The target is bacterial 2-amino-4-hydroxy-6-hydroxymethyldihydropteridine pyrophosphokinase, an enzyme of folate synthesis. The site consists mainly of a helix rich in charged residues and the loop and strand that follow it.

Target sequence: MANRVIIGLGSNINPEQNIREAFEILDSRYGLLKSSGPVKTSPIGITDQPDFYNAVGLIEFSLSANELKKQLKGIEDEMGRDRNRPKYGPREIDLDILLWNGEVVDEDYYEREFLQQLVKEIRK

Starting binder, a 120-residue nanobody: EVQLVESGGGVVQPGGSLRLSCAASGFTISNYYLYWYRQAAGIERELIAAIFRSGATMYVDSVKGRFTISRDNSENTMYLQMNSLRAEDTGLYYCATSNPKRRGGDIDYWGQGTLVTVSS

Numbering is sequential along each chain and follows no antibody scheme. All structures and binding effects here are computed, not measured.

At the start, binder Y33 and Y35 in CDR1 face target R20, E24 and D27 on the helix. In CDR2, binder F52 and M58 both touch target F23, while S54, A56 and T57 follow the loop and strand. In CDR3, the backbone of G105 hydrogen-bonds to target R20.

## Mutant 1

For A56V, the model gives essentially unaltered binding. Alanine touches target L32 and K34, and the larger valine adds L33 and S35. Elsewhere, binder E46 nears the like-charged target E16 and binder M58 loses target I19, which may offset the gain. The starting sequence remains the working design.

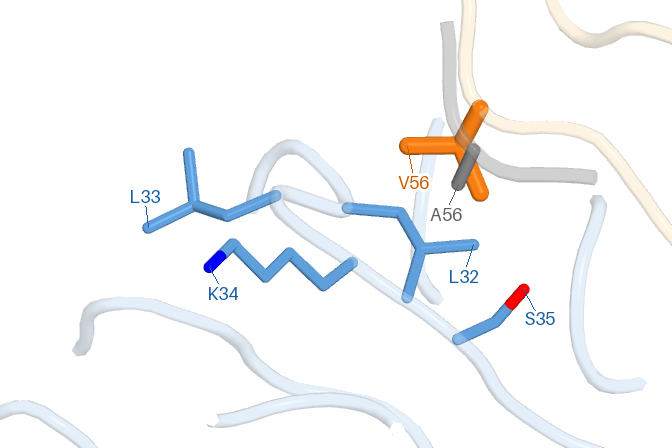
A56V beside target L32, L33, K34 and S35, with the old side chain gray, the new one orange and target residues blue. The close-ups each come from a single predicted structure, whose polar contacts are dashed; the discussion ignores those that don't recur across predictions.

## Mutant 2

Following R53N, the target is predicted to be bound about as well as before. The salt bridge to target D27 dwindles to a glancing contact, while binder F52 and S54 pick up contacts with that aspartate. The bridge appears dispensable, but the mutation is not kept.

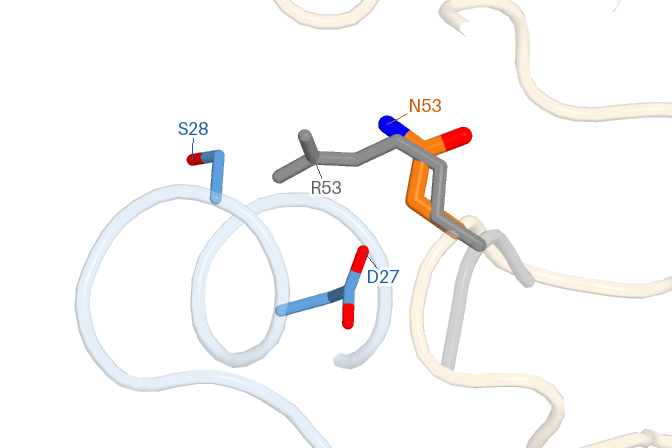
R53N with target D27 and S28.

## Mutant 3

The binder with N99D and G105F is predicted to outbind the working design. Position 99 has no lasting target contact in either form. F105 keeps the backbone hydrogen bond to target R20 and lays its ring against target E21 and I25. Covering more of the helix is the likelier cause, though neither mutation is tested alone. Both are carried forward.

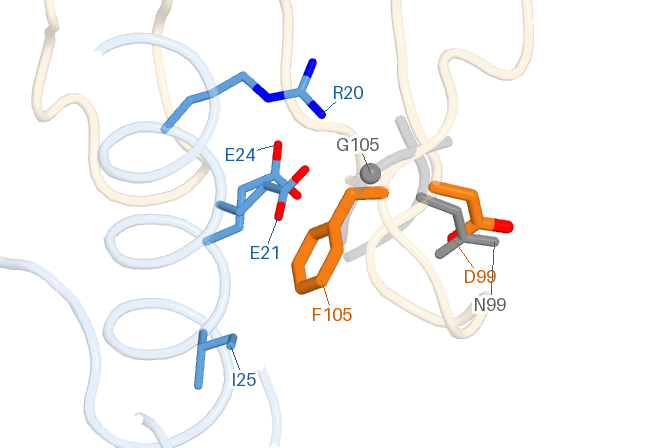
G105F and N99D, with target R20, E21, E24 and I25.

## Mutant 4

The N31T variant is expected to bind about equally well. Neither side chain at this CDR1 position stays in touch with the target, which fits the neutral result. The working design keeps N31.

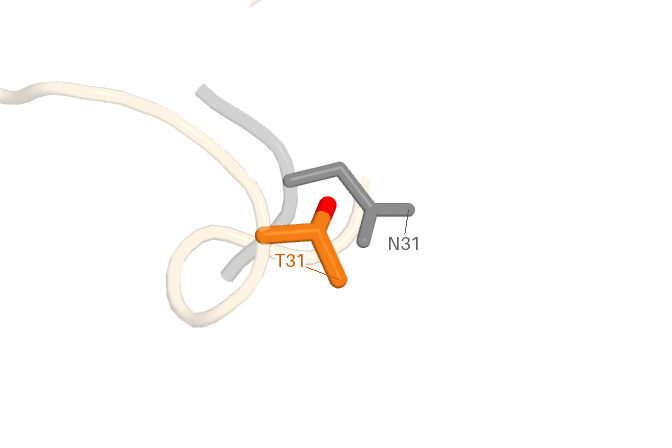
N31T, with no target residue near enough to draw.

## Mutant 5

Incorporating Y33F, A56G and M58F is predicted to reduce affinity sharply. The mutant cannot be placed reliably on the target, so its contacts are unknown. It removes a hydrogen-bonding hydroxyl and a methyl group that touches target L32 and K34. It also puts a rigid ring where flexible methionine fits among target I19, F23 and P38. Any of these could matter, and none is kept.

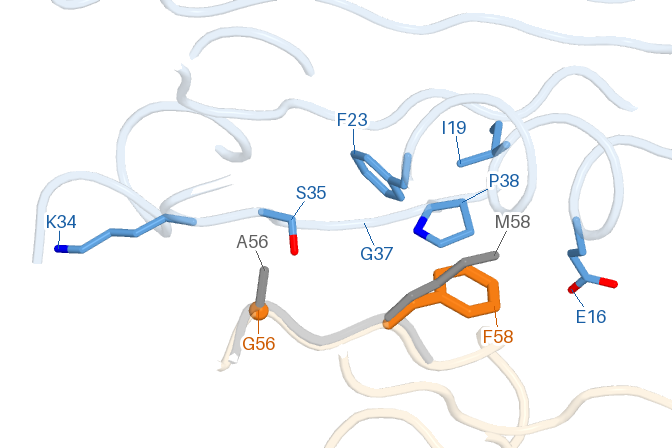
M58F and A56G laid onto the earlier pose, near target I19, F23, K34 and P38.

## Mutant 6

For Y33H, F52N and M58Y, the model gives severely impaired binding, with no dependable structure of the complex. Binder F52 normally rests against target F23, E24 and L32, a largely nonpolar contact that small, polar asparagine may serve poorly. The changes at 33 and 58 could also contribute. All are dropped.

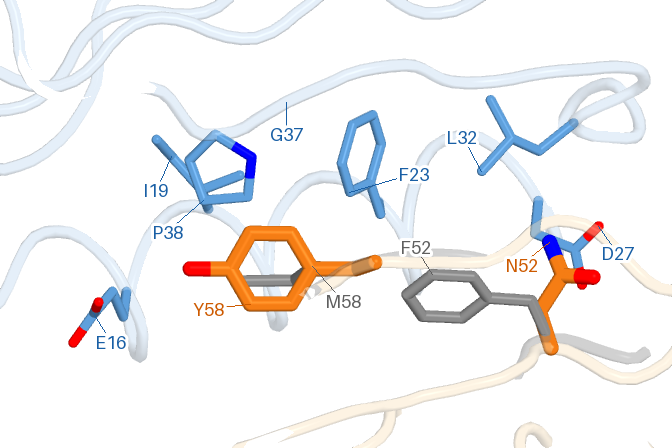
M58Y and F52N laid onto the earlier pose, near target I19, F23, L32 and P38.

## Mutant 7

Following F52R, the target is predicted to be bound far more weakly. No trustworthy placement emerges, but this single mutation ties the loss to position 52. Presumably a charged side chain is costly to bury against target F23 and L32, where an aromatic ring sits comfortably. F52 stays.

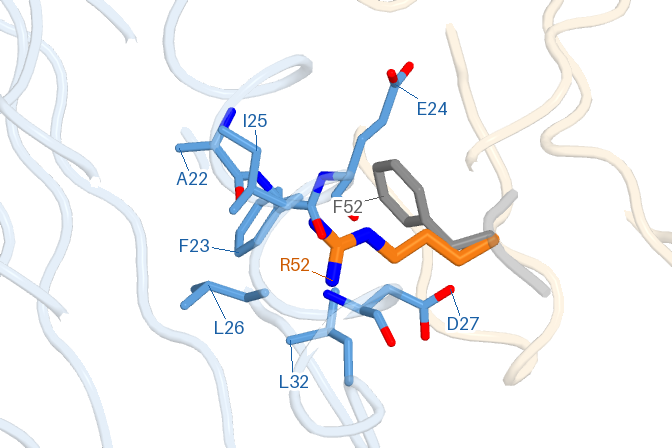
F52R laid onto the earlier pose, near target F23, E24, D27 and L32.

## Mutant 8

The binder with Y35I, R53L and M58F falls far below the working design in predicted binding. Its position on the target is uncertain. Isoleucine cannot supply tyrosine's hydrogen bond to target E24, leucine cannot form a salt bridge with target D27, and position 58 again carries a ring. These effects cannot be separated, and the mutant is discarded.

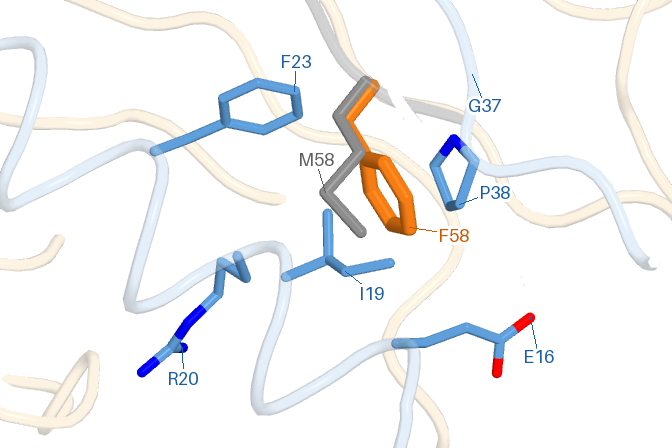
M58F laid onto the earlier pose, near target E16, I19, R20, F23 and P38.

## Mutant 9

The Y33F variant is expected to bind better. The ring still lies against target E24 and D27, but the hydrogen bonds to the E24 backbone and to D27 are gone. The contacts do not explain the gain; perhaps those bonds fail to repay the cost of stripping water from the hydroxyl. The result also shifts suspicion in mutant 5 toward A56G and M58F. F33 joins the working design.

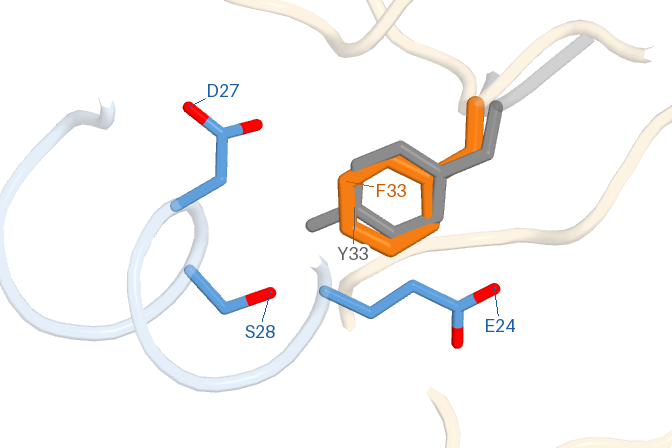
Y33F with target E24, D27 and S28.

## Mutant 10

Incorporating F33Y, M58F and F105G greatly lowers computed affinity and leaves the binding geometry unresolved. Two of these mutations undo earlier adopted changes, so the ring at 58 cannot take the blame alone. The working design is unchanged.

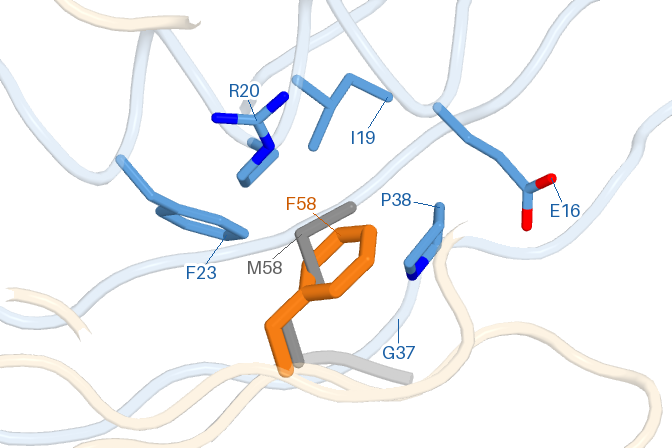
M58F with target E16, I19, R20, F23 and P38.

## Mutant 11

For Y35W, R53S and P100E, the model gives much poorer binding and no reliable complex. Binder Y35 hydrogen-bonds to target R20 and E24, and bulkier tryptophan may not fit there. Serine gives up the salt bridge to target D27, which seems minor in mutant 2. Binder P100 only grazes target S28, although replacing proline could loosen CDR3. None is kept.

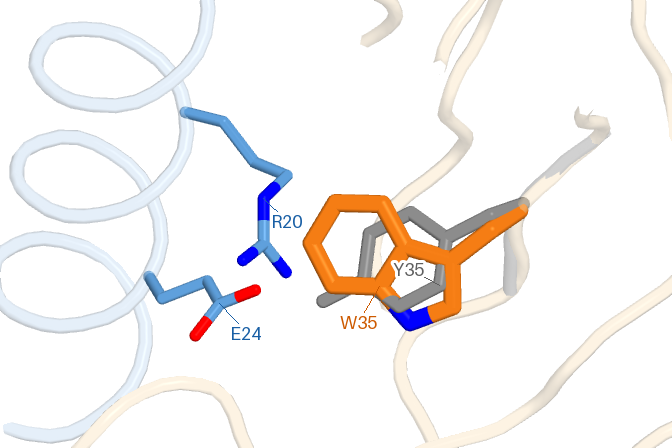
Y35W laid onto the earlier pose, near target R20 and E24.

## Mutant 12

Following F52V and A56T, the target is expected to be bound far less well, and the new contacts cannot be assigned. Valine is probably too short to span target F23, E24, D27 and L32 as phenylalanine does. Threonine resembles the valine tolerated at 56, making F52V the stronger suspect. Both are dropped.

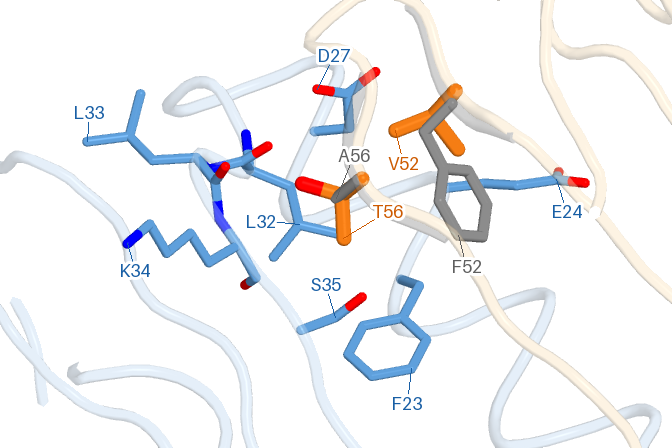
F52V and A56T laid onto the earlier pose, near target F23, D27, L32 and K34.

## Mutant 13

The binder with F52L, R53K and S54R is predicted to underperform the working design by a wide margin. Leucine retains target F23, E24 and D27 but loses L32. Lysine keeps only the backbone hydrogen bond to target D27. R54 touches target G31, giving up serine's bonds to D27 and the L32 backbone. Binder Y35 and F105 also lose hydrogen bonds to target R20, suggesting that the whole interface loosens. The mutant is set aside.

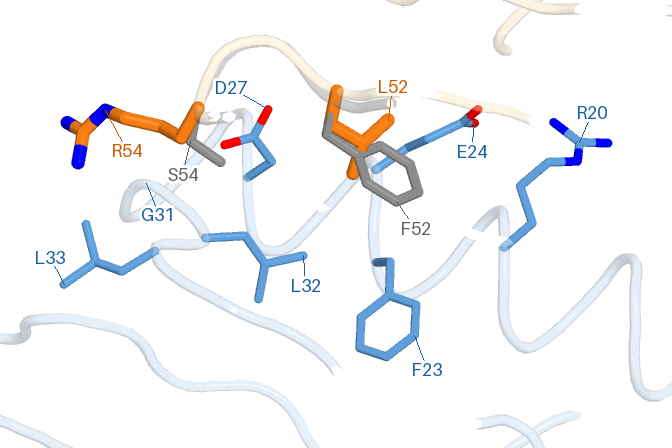
F52L and S54R with target F23, E24, D27, G31 and L32.

## Mutant 14

The F52Y, S54G and F105I variant is expected to bind much worse. Tyrosine keeps the same neighbors as phenylalanine. G54 bonds to target D27 through its backbone but loses target L32. I105 touches target Q17 and R20 in place of E21 and I25, and both it and binder Y35 lack the earlier hydrogen bonds to R20. The cost may therefore lie outside position 52. Nothing is carried forward.

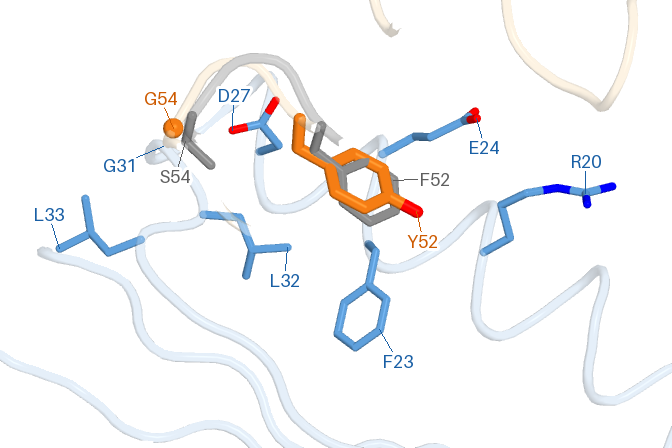
F52Y and S54G with target F23, E24, D27, G31 and L32.

## Mutant 15

Incorporating Y35W and F52Y is predicted to cut affinity steeply, with no credible bound arrangement. Both positions stay aromatic but grow, possibly crowding target R20 and E24 at 35 and target F23 and L32 at 52. Aromatic character alone appears insufficient, and neither mutation is kept.

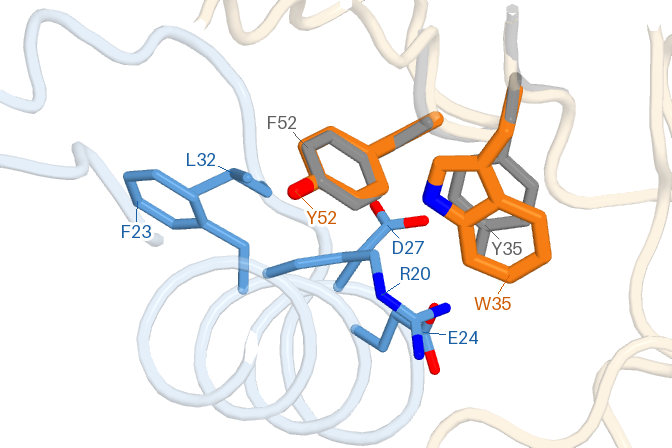
F52Y and Y35W laid onto the earlier pose, near target R20, F23, E24 and L32.

## Mutant 16

For F33W, R53V and F105R, the model gives improved binding. Tryptophan lies against target E24 and S28 and makes a hydrogen bond to D27 that phenylalanine's ring cannot. V53 loses the salt bridge to target D27 but keeps the backbone bond. R105 preserves its backbone bond to target R20 and trades contact with I25 for a salt bridge with E21. Pairing donors with these acidic residues plausibly helps, though no mutation is isolated. All three enter the working design.

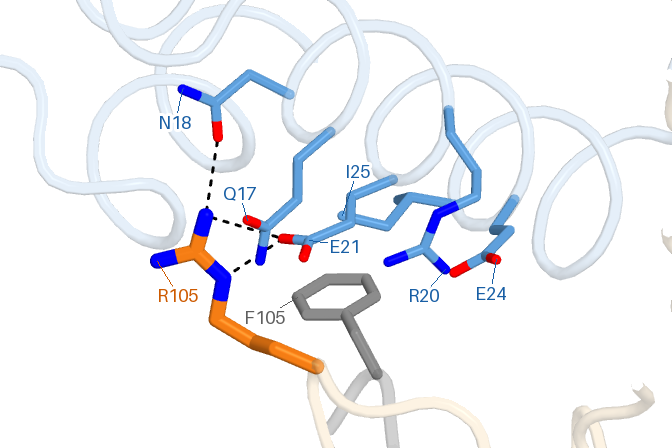
F105R with target Q17, R20, E21, E24 and I25.

## Mutant 17

Following W33F, K101L and R105G, predicted binding is far weaker, and the binder's placement is in doubt. The side chains that bond to target D27 and E21 are both removed, a likelier cause than the change at binder K101, which has no persistent target contact. The mutant is discarded.

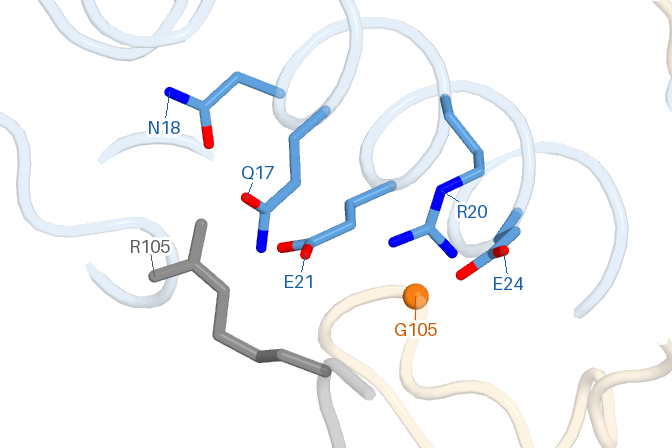
R105G laid onto the earlier pose, near target R20, E21 and E24.

## Mutant 18

The binder with W33F, R105P and D106P trails the working design badly in computed binding, and yields no reliable structure. The side chains bonding to target D27 and E21 are again lost. Binder D106 makes no regular target contact, but consecutive prolines may distort the CDR3 backbone that bonds to target R20. None is kept.

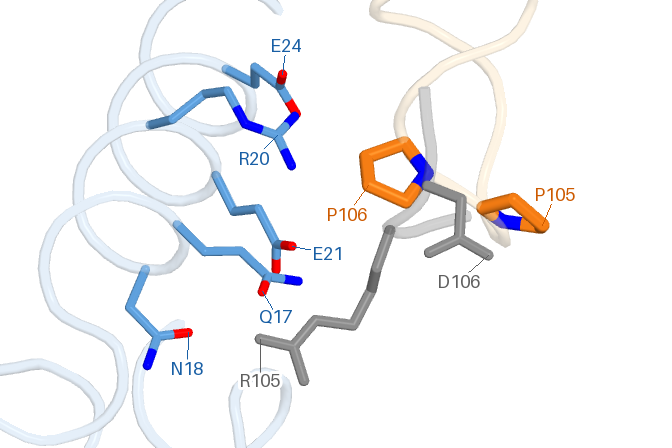
R105P and D106P laid onto the earlier pose, near target R20, E21 and E24.

## Final design

Mutant 16 is the best design, predicted to bind far better than the start and with a confidently modelled interface. Its net mutations are Y33W, R53V, N99D and G105R.

Final sequence: EVQLVESGGGVVQPGGSLRLSCAASGFTISNYWLYWYRQAAGIERELIAAIFVSGATMYVDSVKGRFTISRDNSENTMYLQMNSLRAEDTGLYYCATSDPKRRGRDIDYWGQGTLVTVSS

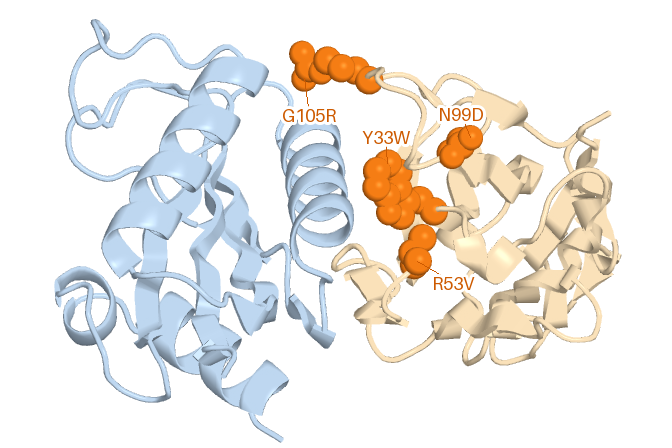
The final complex, with the target pale blue, the binder pale orange and side chains that differ from the start as orange spheres.

## What this target wants

The predictions favor a nonpolar center, with binder F52 against target F23 and L32, and flexible M58 against target F23 and P38. Around it they favor Y35 bonding to target E24 and a small S54 bonding to target D27. Only for F52 does a single mutation support this; the others change only in combination.

At binder 33, they favor an aromatic ring: phenylalanine over tyrosine, and tryptophan in the best combination. At 105, they favor a side chain that reaches target E21, either phenylalanine or a salt-bridging arginine, while the backbone holds target R20. Binder positions 31, 53 and 56 tolerate some change, and the salt bridge from 53 is optional.

The clearest thing to avoid is arginine at 52. With less certainty, the predictions also disfavor other replacements at 52, rings at 58, changes to Y35 or S54, and glycine, isoleucine or proline at 105.